# Reviewing a nanobody interface with bis(5'-adenosyl)-triphosphatase

The nanobody covered a surface of bis(5'-adenosyl)-triphosphatase made mostly of loops. One was rich in proline and valine, another offered exposed backbone around an alanine and a glycine, and neighbouring helices added aromatic and charged side chains.

Target sequence: MSFRFGQHLIKPSVVFLKTELSFALVNRKPVVPGHVLVCPLRPVERFRDLRPDEVADLFQVTQRVGTVVEKHFHGTSLTFSMQDGPEAGQTVKHVHVHVLPRKAGDFHRNDSIYEKLQKHDKEEEDSPVSWRSEEEMAEEAAALRVYFQ

Starting nanobody: QVQLQESGGGLVQPGGSLRLSCAASGLTFSRYNMGWFRQAPGKEREFVAMILVLVVDPDYADSVKGRFTISRDNGKNTVYLQMDSLKPEDTAVYYCAATPAYDSGGVYPENWDSWGQGTQVTVSS

The predicted pose of the binder on its target:
């Protein structure tokens, strides 16, 4: 069974956690090691249009996912980012939370992460050659699934 | 044991180009992040560039962006630093560094597990 992320069909092989209302997937163009996404299952464009139970589940899953990627990727901090609406840089019309494990010195400037995230969303129209292979993504997803039993 | 060996350094005039190479052994190269640092006399070792396995785009120090290009060839277990438009300020010993793919690497020398011996680059008229 595939998952939906905006207009994209997502193979189960790159999904590492699913709840009743949310799922988490590895990123095809991560900006740091362990950059993953958490999404509601329903393809809702704007955060304000989620139901209260969807909001609760999304953030509970986000918290669980953050703990795991911080540990697996040897991070010491987490960045969580949601770009809600076109002026905030949303290009995929589906609510999603970026989860990024962080470590001292991972960027030259700490605010570079925000510039890279803006570029990440805008580059969804880039050539597939610049993306990670499905095999690489599936390996990462498989490794992360171990943490969720 | 991971071993890194730099080559390609030398003397070059301002505006010139050099290509550094770093051959790696004792590792599964495709599973290691690679980076370049440099150290001028009397200064601390500073970040130049890195190419991470799990991140598509390389990252560069501001002082070298647009002039230097990092690349890797997994078939030859080698990382390269193409240095164009060289300036006297680029004069330094250049070091290759490596750390496992699931680490972030980074701009601090302590982000990196393994180091080469260094190769001297001198930019002088």
């Amino acid at each position: 069974m595939s998952f939906r992320f905006g207009q994209h069909l997502i193979k189960p092989s790159v999904v590492f956690l699913k709840t009743e209302l949310s799922f988490a997937l590895v990123n095809r163009k991560p900006v740091v090691p362990g950059h993953v996404l958490v999404c509601p299952l329903r393809p809702v464009e704007r955060f304000r249009d989620l139901r209260p139970d969807e909001v609760a589940d999304l953030f509970q899953v986000t918290q669980r996912v953050g703990t795991v990627v911080e540990k697996h990727f040897h991070g010491t901090s987490l960045t969580f980012s949601m770009q809600d609406g076109p002026e905030a840089g949303q290009t995929v019309k589906h609510v999603h939370v970026h989860v990024l494990p962080r470590k001292a010195g991972d960027f030259h400037r700490n605010d570079s992460i925000y510039e890279k995230l803006q570029k990440h969303d805008k580059e969804e129209e880039d050539s597939p050659v610049s993306w990670r292979s499905e095999e690489e993504m599936a390996e990462e997803a498989a490794a992360l699934r171990v943490y969720f039993q | 044991q991971v071993q890194l060996q730099e080559s390609g350094g030398g003397l070059v005039q301002p505006g010139g180009s050099l290509r550094l190479s770093c051959a790696a052994s004792g590792l599964t190269f495709s599973r290691y992040n690679m980076g370049w640092f440099r150290q001028a006399p009397g200064k601390e070792r500073e970040f130049v560039a890195m190419i991470l396995v799990l991140v598509v785009d390389p990252d560069y120090a501001d002082s070298v962006k647009g002039r230097f290009t990092i690349s890797r060839d997994n078939g030859k277990n080698t990382v390269y630093l193409q240095m164009d438009s060289l300036k006297p300020e680029d004069t330094a010993v250049y070091y290759c560094a490596a750390t496992p793919a699931y680490d972030s690497g980074g701009v601090y020398p302590e982000n990196w597990d393994s180091w080469g011996q260094g190769t001297q680059v001198t930019v002088s008229s």

All structures and effects on binding described here were computed, not measured. Numbering is sequential along each chain, with no antibody scheme, and residues belong to the binder unless marked as the target's.

At the start, CDR2 lay over target Val31, Val32 and Pro33, while CDR3 reached target His74 and the target loop from Lys103 to His108. Each variant was made from the baseline, the best design so far.

## 1. Val55→Ala/Asp57→Arg/Gly105→Lys

In CDR2, Val55 rested on target Val31, Val32 and Pro33, and Asp57 sat near the like-charged target Glu123. In CDR3, Gly105 grazed target Gly105 and Asp106. The mutations were predicted to destabilize the complex greatly and were dropped. No reliable pose emerged. Lost hydrophobic packing or crowding by lysine may have contributed.

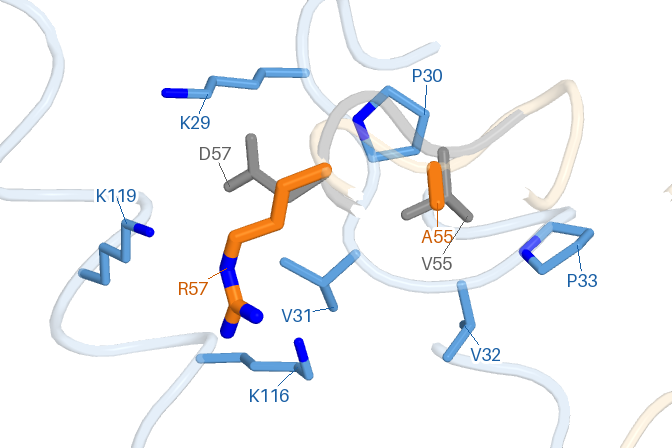
Val55→Ala/Asp57→Arg overlaid on the earlier pose near target Lys29 to Pro33, with old side chains gray, new ones orange and target residues blue. These views use one predicted model apiece and draw its polar contacts as dashes; some don't hold up in repeat predictions, and the text doesn't count them.

## 2. Tyr102→Leu

Tyr102 in CDR3 lay against target His74. Predicted binding improved greatly, and this variant became the baseline. Leucine settled against target His72 and Phe73, and Asp59 gained a salt bridge to target Lys116. The smaller hydrophobic side chain probably fitted this aromatic patch more easily.

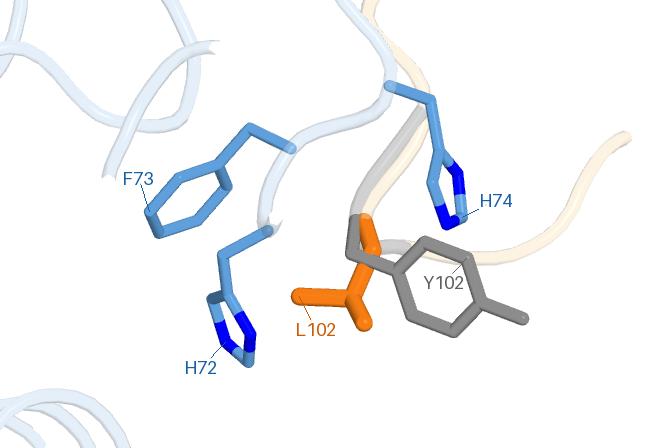
Tyr102→Leu with target His72, Phe73 and His74.

## 3. Val56→Thr/Val107→Pro/Tyr108→Asn

Val56 in CDR2 touched target Ser130. In CDR3, Val107 shared a backbone hydrogen bond with target Gly105 and contacted target Phe107 and His108, while Tyr108 covered target Ala104 and Gly105. The binder's modelled hold was far weaker, so the baseline stayed.

Thr56 and Asn108 made backbone hydrogen bonds to target Pro30 and Gly105, respectively, but position 107 lost its own. Proline has no amide hydrogen to donate, a plausible cause that was not tested separately.

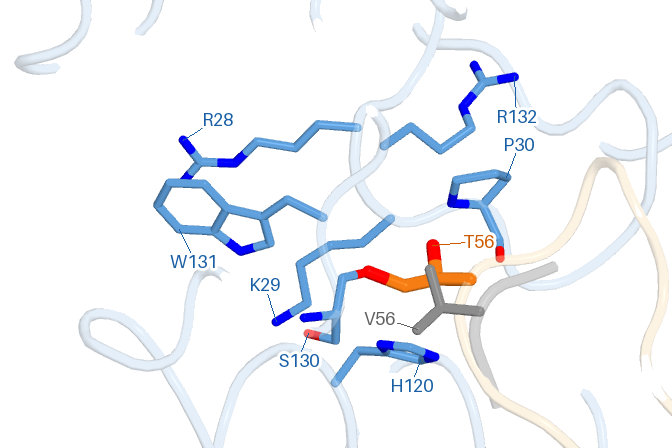
Val56→Thr with target residues including Pro30, Ser130 and Trp131.

## 4. Asp103→Gly

Asp103 in CDR3 hydrogen-bonded to target His74 and formed a salt bridge with target Lys103. The variant was predicted to be a worse binder than the baseline and was set aside. Glycine offered only a backbone hydrogen bond to target Lys103, and Ser104 lost contact with target Pro33. Removing the polar side chain may have loosened the loop.

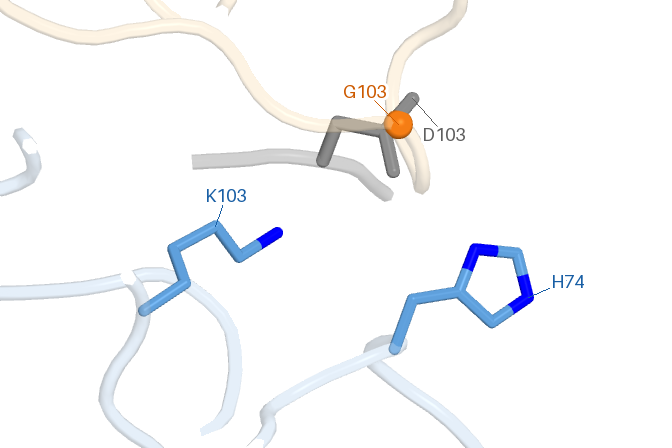
Asp103→Gly with target His74 and Lys103.

## 5. Arg31→Ser/Leu54→Gly/Asp103→Tyr

Arg31 in CDR1 formed a salt bridge with target Glu139, Leu54 in CDR2 leaned on target Pro33 and Phe73, and Asp103 engaged target His74 and Lys103. The computed outcome was a much less stable complex, and the mutations were discarded. The binder could not be placed reliably. Losing the leucine's packing was one possible cause, inseparable here from the two lost salt bridges.

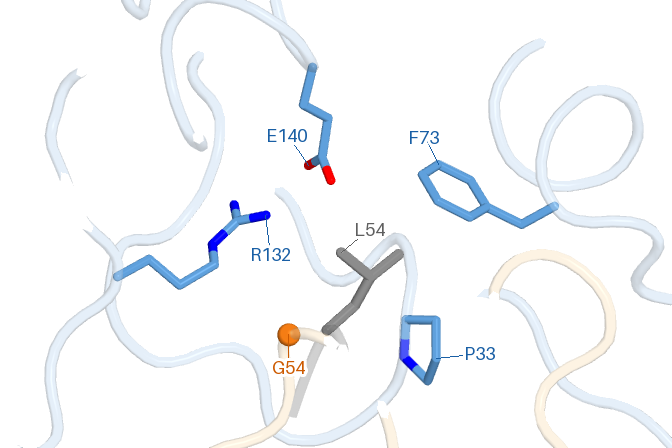
Leu54→Gly with target Pro33, Phe73, Arg132 and Glu140.

## 6. Pro100→Gly

Pro100 in CDR3 had no persistent contact with the target. Predicted binding improved over the baseline, and the mutation was kept. Glycine made no lasting contact either, and Ser104 came away from target Pro33, so the contacts did not explain the gain. Removing proline's backbone constraint may have let CDR3 settle better.

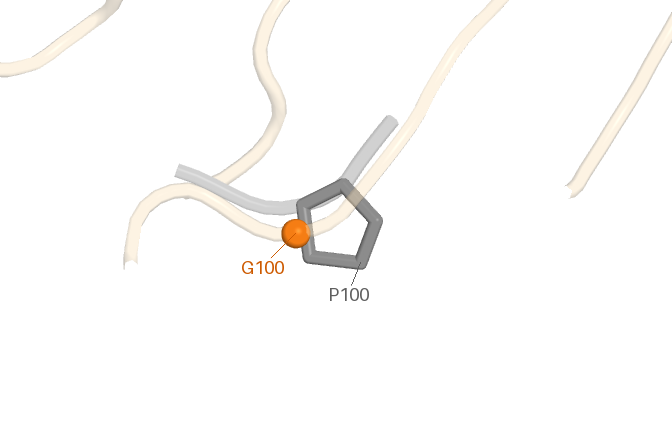
Pro100→Gly, with no target residue near enough to draw.

## 7. Asp57→Leu

In this baseline, Asp57 formed a salt bridge with target Lys29. The binder's predicted hold was essentially unchanged, and aspartate was retained. Leucine found no steady partner, which suggested that the salt bridge contributed little.

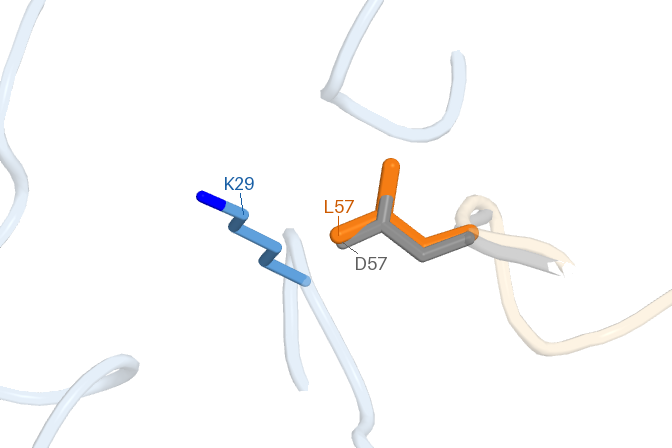
Asp57→Leu with target Lys29.

## 8. Asn111→Glu

Asn111 in CDR3 hydrogen-bonded to the backbone of target Ala104. The variant was modelled as a far worse binder and was not kept. It yielded no dependable pose. Asparagine can donate a hydrogen bond to a backbone carbonyl, whereas the longer, negatively charged glutamate cannot, which may explain the loss.

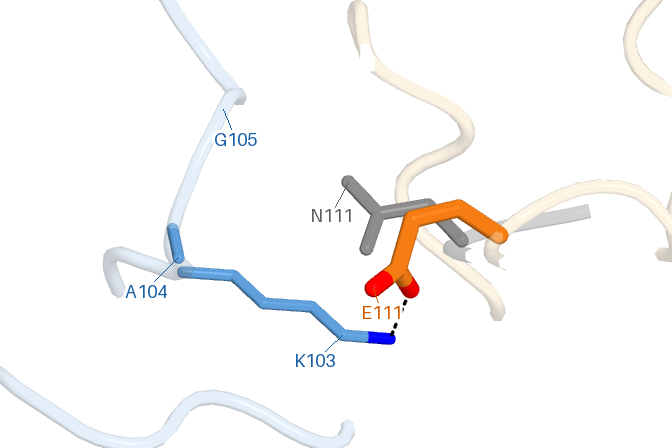
Asn111→Glu with target Lys103, Ala104 and Gly105.

## 9. Leu54→Trp/Val56→Gly/Asn111→Leu

Leu54 contacted target Pro33 and Phe73, Val56 met target Ser130 and Trp131, and Asn111 bonded to target Ala104. Together the mutations sharply destabilized the predicted complex, leaving the baseline in place.

Trp54 lay against target Arg132 and Glu136 instead, and Gly56 only brushed the surface. Leu111 touched target Lys103 and Gly105 without the hydrogen bond. These losses apparently outweighed a salt bridge regained between Asp103 and target Lys103, though no single mutation could be blamed.

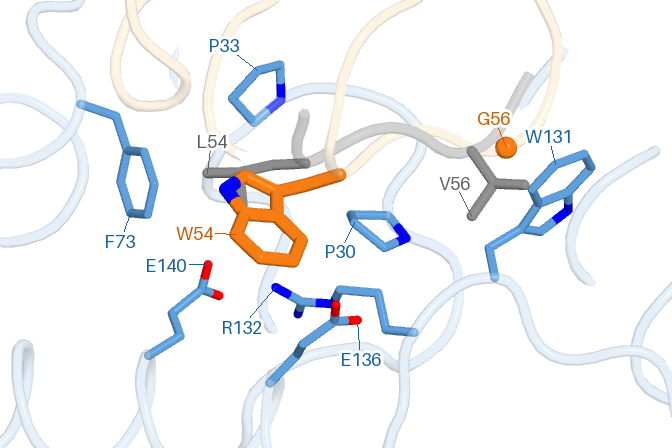
Leu54→Trp/Val56→Gly with target residues including Pro33, Phe73, Trp131, Arg132 and Glu136.

## 10. Ala101→Phe

Ala101 in CDR3 made only glancing contact with target Pro33. Computed binding improved, and the variant became the baseline. Phenylalanine had no consistent target contact, so the interface offered no direct explanation. The ring may have supported the loop's shape.

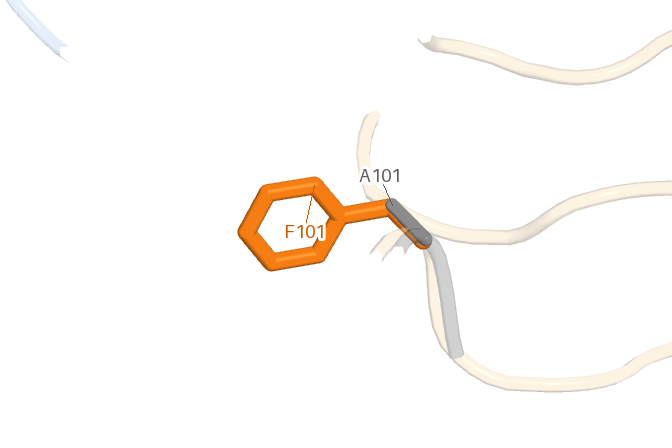
Ala101→Phe, with no target residue near enough to draw.

## 11. Val55→Phe/Asp59→Asn/Gly106→Ser

Val55 sat on target Val31 to Pro33. Asp59 in CDR2 lightly touched target Phe107 and Lys116, and Gly106 in CDR3 skimmed target Gly105 and Asp106. The binder's expected hold was much weaker, and the variant was dropped. No trustworthy pose was found. Phenylalanine or serine may have been too bulky, but their effects were not isolated.

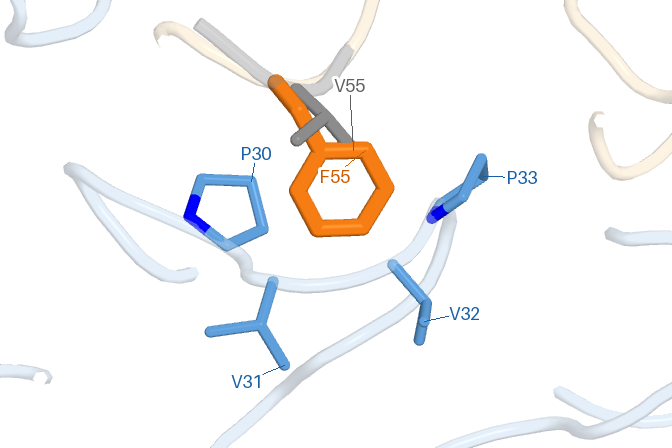
Val55→Phe overlaid on the earlier pose, with target Pro30, Val31, Val32 and Pro33.

## 12. Tyr32→Ser/Leu54→Ile/Tyr108→Leu

Tyr32 in CDR1 had no regular target contact, Leu54 touched target Pro33 and Phe73, and Tyr108 covered target Ala104 and Gly105. The variant was predicted to be a better binder, and all three mutations were carried forward.

Ile54 kept both partners and added target Pro30, while Leu108 preserved the tyrosine's contacts. Val56 reached target Arg132, and Arg31 lost its salt bridge to target Glu139. Broader CDR2 packing may have helped, but the gain belonged to the set.

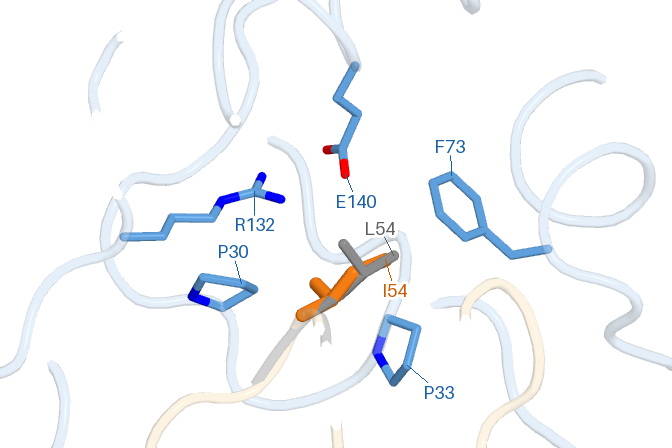
Leu54→Ile with target residues including Pro30, Pro33 and Phe73.

## 13. Val107→Ile

Val107 lay against target Gly105 and His108, with a backbone hydrogen bond to the former. The mutation left the complex's predicted stability about the same, and valine stayed. Isoleucine kept those contacts, so its extra carbon seemed merely tolerated. Elsewhere, Arg31 regained its salt bridge to target Glu139, while Asp59 lost its own to target Lys116.

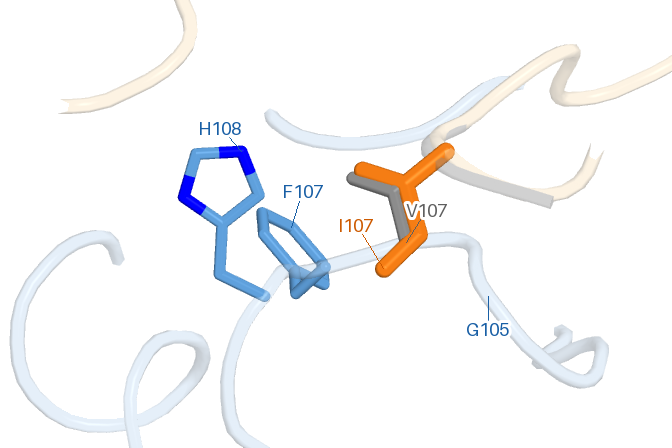
Val107→Ile with target Gly105, Phe107 and His108.

## 14. Gly105→Ser

The binder's Gly105 only just reached the target's Gly105. Predicted binding deteriorated severely, and glycine was retained. No reliable pose remained to inspect. The loop probably needed a backbone shape or close approach available only to glycine, consistent with the earlier variant carrying lysine here.

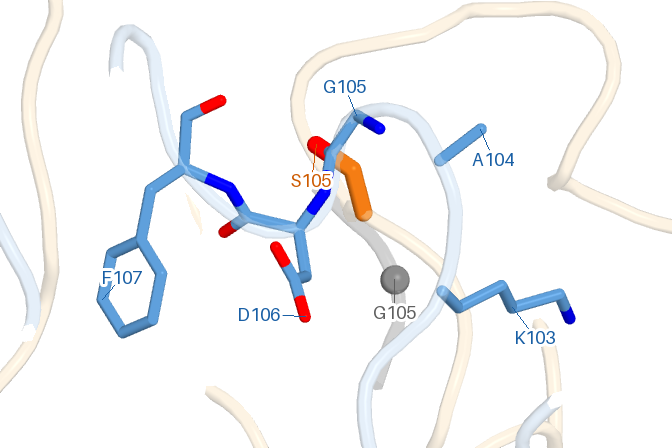
Gly105→Ser overlaid on the earlier pose, with target Lys103 to Phe107.

## 15. Asp103→Ser

Asp103 rested against target His74 and hydrogen-bonded to it. The binder's modelled hold was about the same, so the baseline stood. Serine hydrogen-bonded to target Lys103, and Asp59 lost its salt bridge to target Lys116. Alongside the glycine result, this suggested that a small polar side chain mattered more than negative charge.

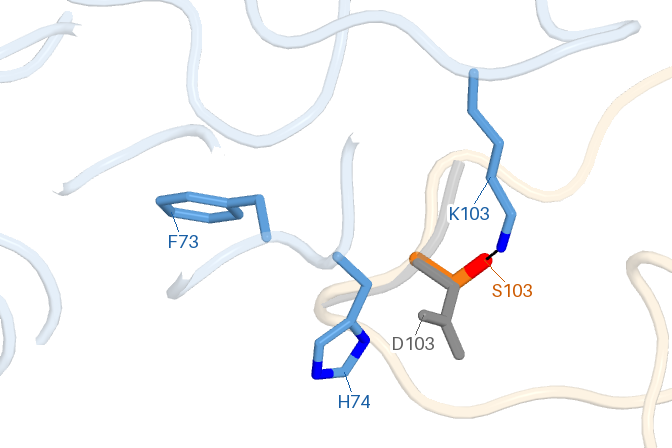
Asp103→Ser with target Phe73, His74 and Lys103.

## What this target wants from a binder

The best design was variant 12, carrying Tyr32→Ser/Leu54→Ile/Pro100→Gly/Ala101→Phe/Tyr102→Leu/Tyr108→Leu. It was predicted to bind far better than the start, with a confidently modelled interface.

Final nanobody: QVQLQESGGGLVQPGGSLRLSCAASGLTFSRSNMGWFRQAPGKEREFVAMILVIVVDPDYADSVKGRFTISRDNGKNTVYLQMDSLKPEDTAVYYCAATGFLDSGGVLPENWDSWGQGTQVTVSS

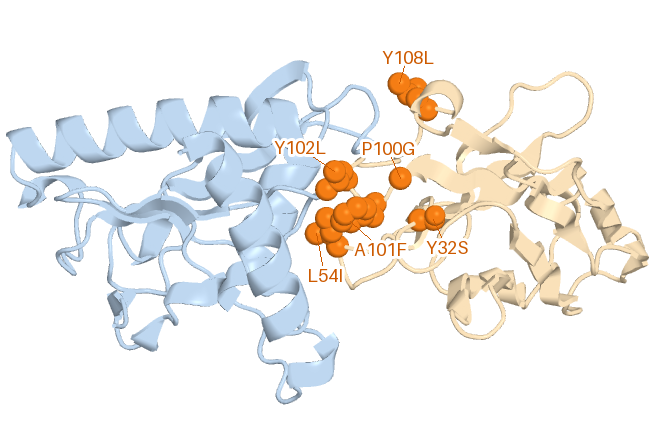
The final complex, with the target pale blue, the binder pale orange and side chains that differ from the start as orange spheres.

The predictions favored medium-sized aliphatic side chains on the target's Pro30 to Pro33 loop, supplied by Leu52, Ile54 and Val55, with Val56 against target Ser130 and Arg132. Leucine at 102, beside target His72 and Phe73, gave the clearest single gain.

Along target Ala104 and Gly105, they favored valine or isoleucine at 107 with its backbone hydrogen bond, packing from position 108, and the amide of Asn111. Position 103 accepted aspartate or serine. Gly100 and Phe101 helped without steady target contacts, whereas the salt bridge from Asp57 appeared dispensable.

The predictions argued against replacing the binder's Gly105, putting glutamate at 111 or putting glycine at 103. Proline at 107 and large size changes at 54 or 55 also looked unfavorable, though only in combination with other mutations.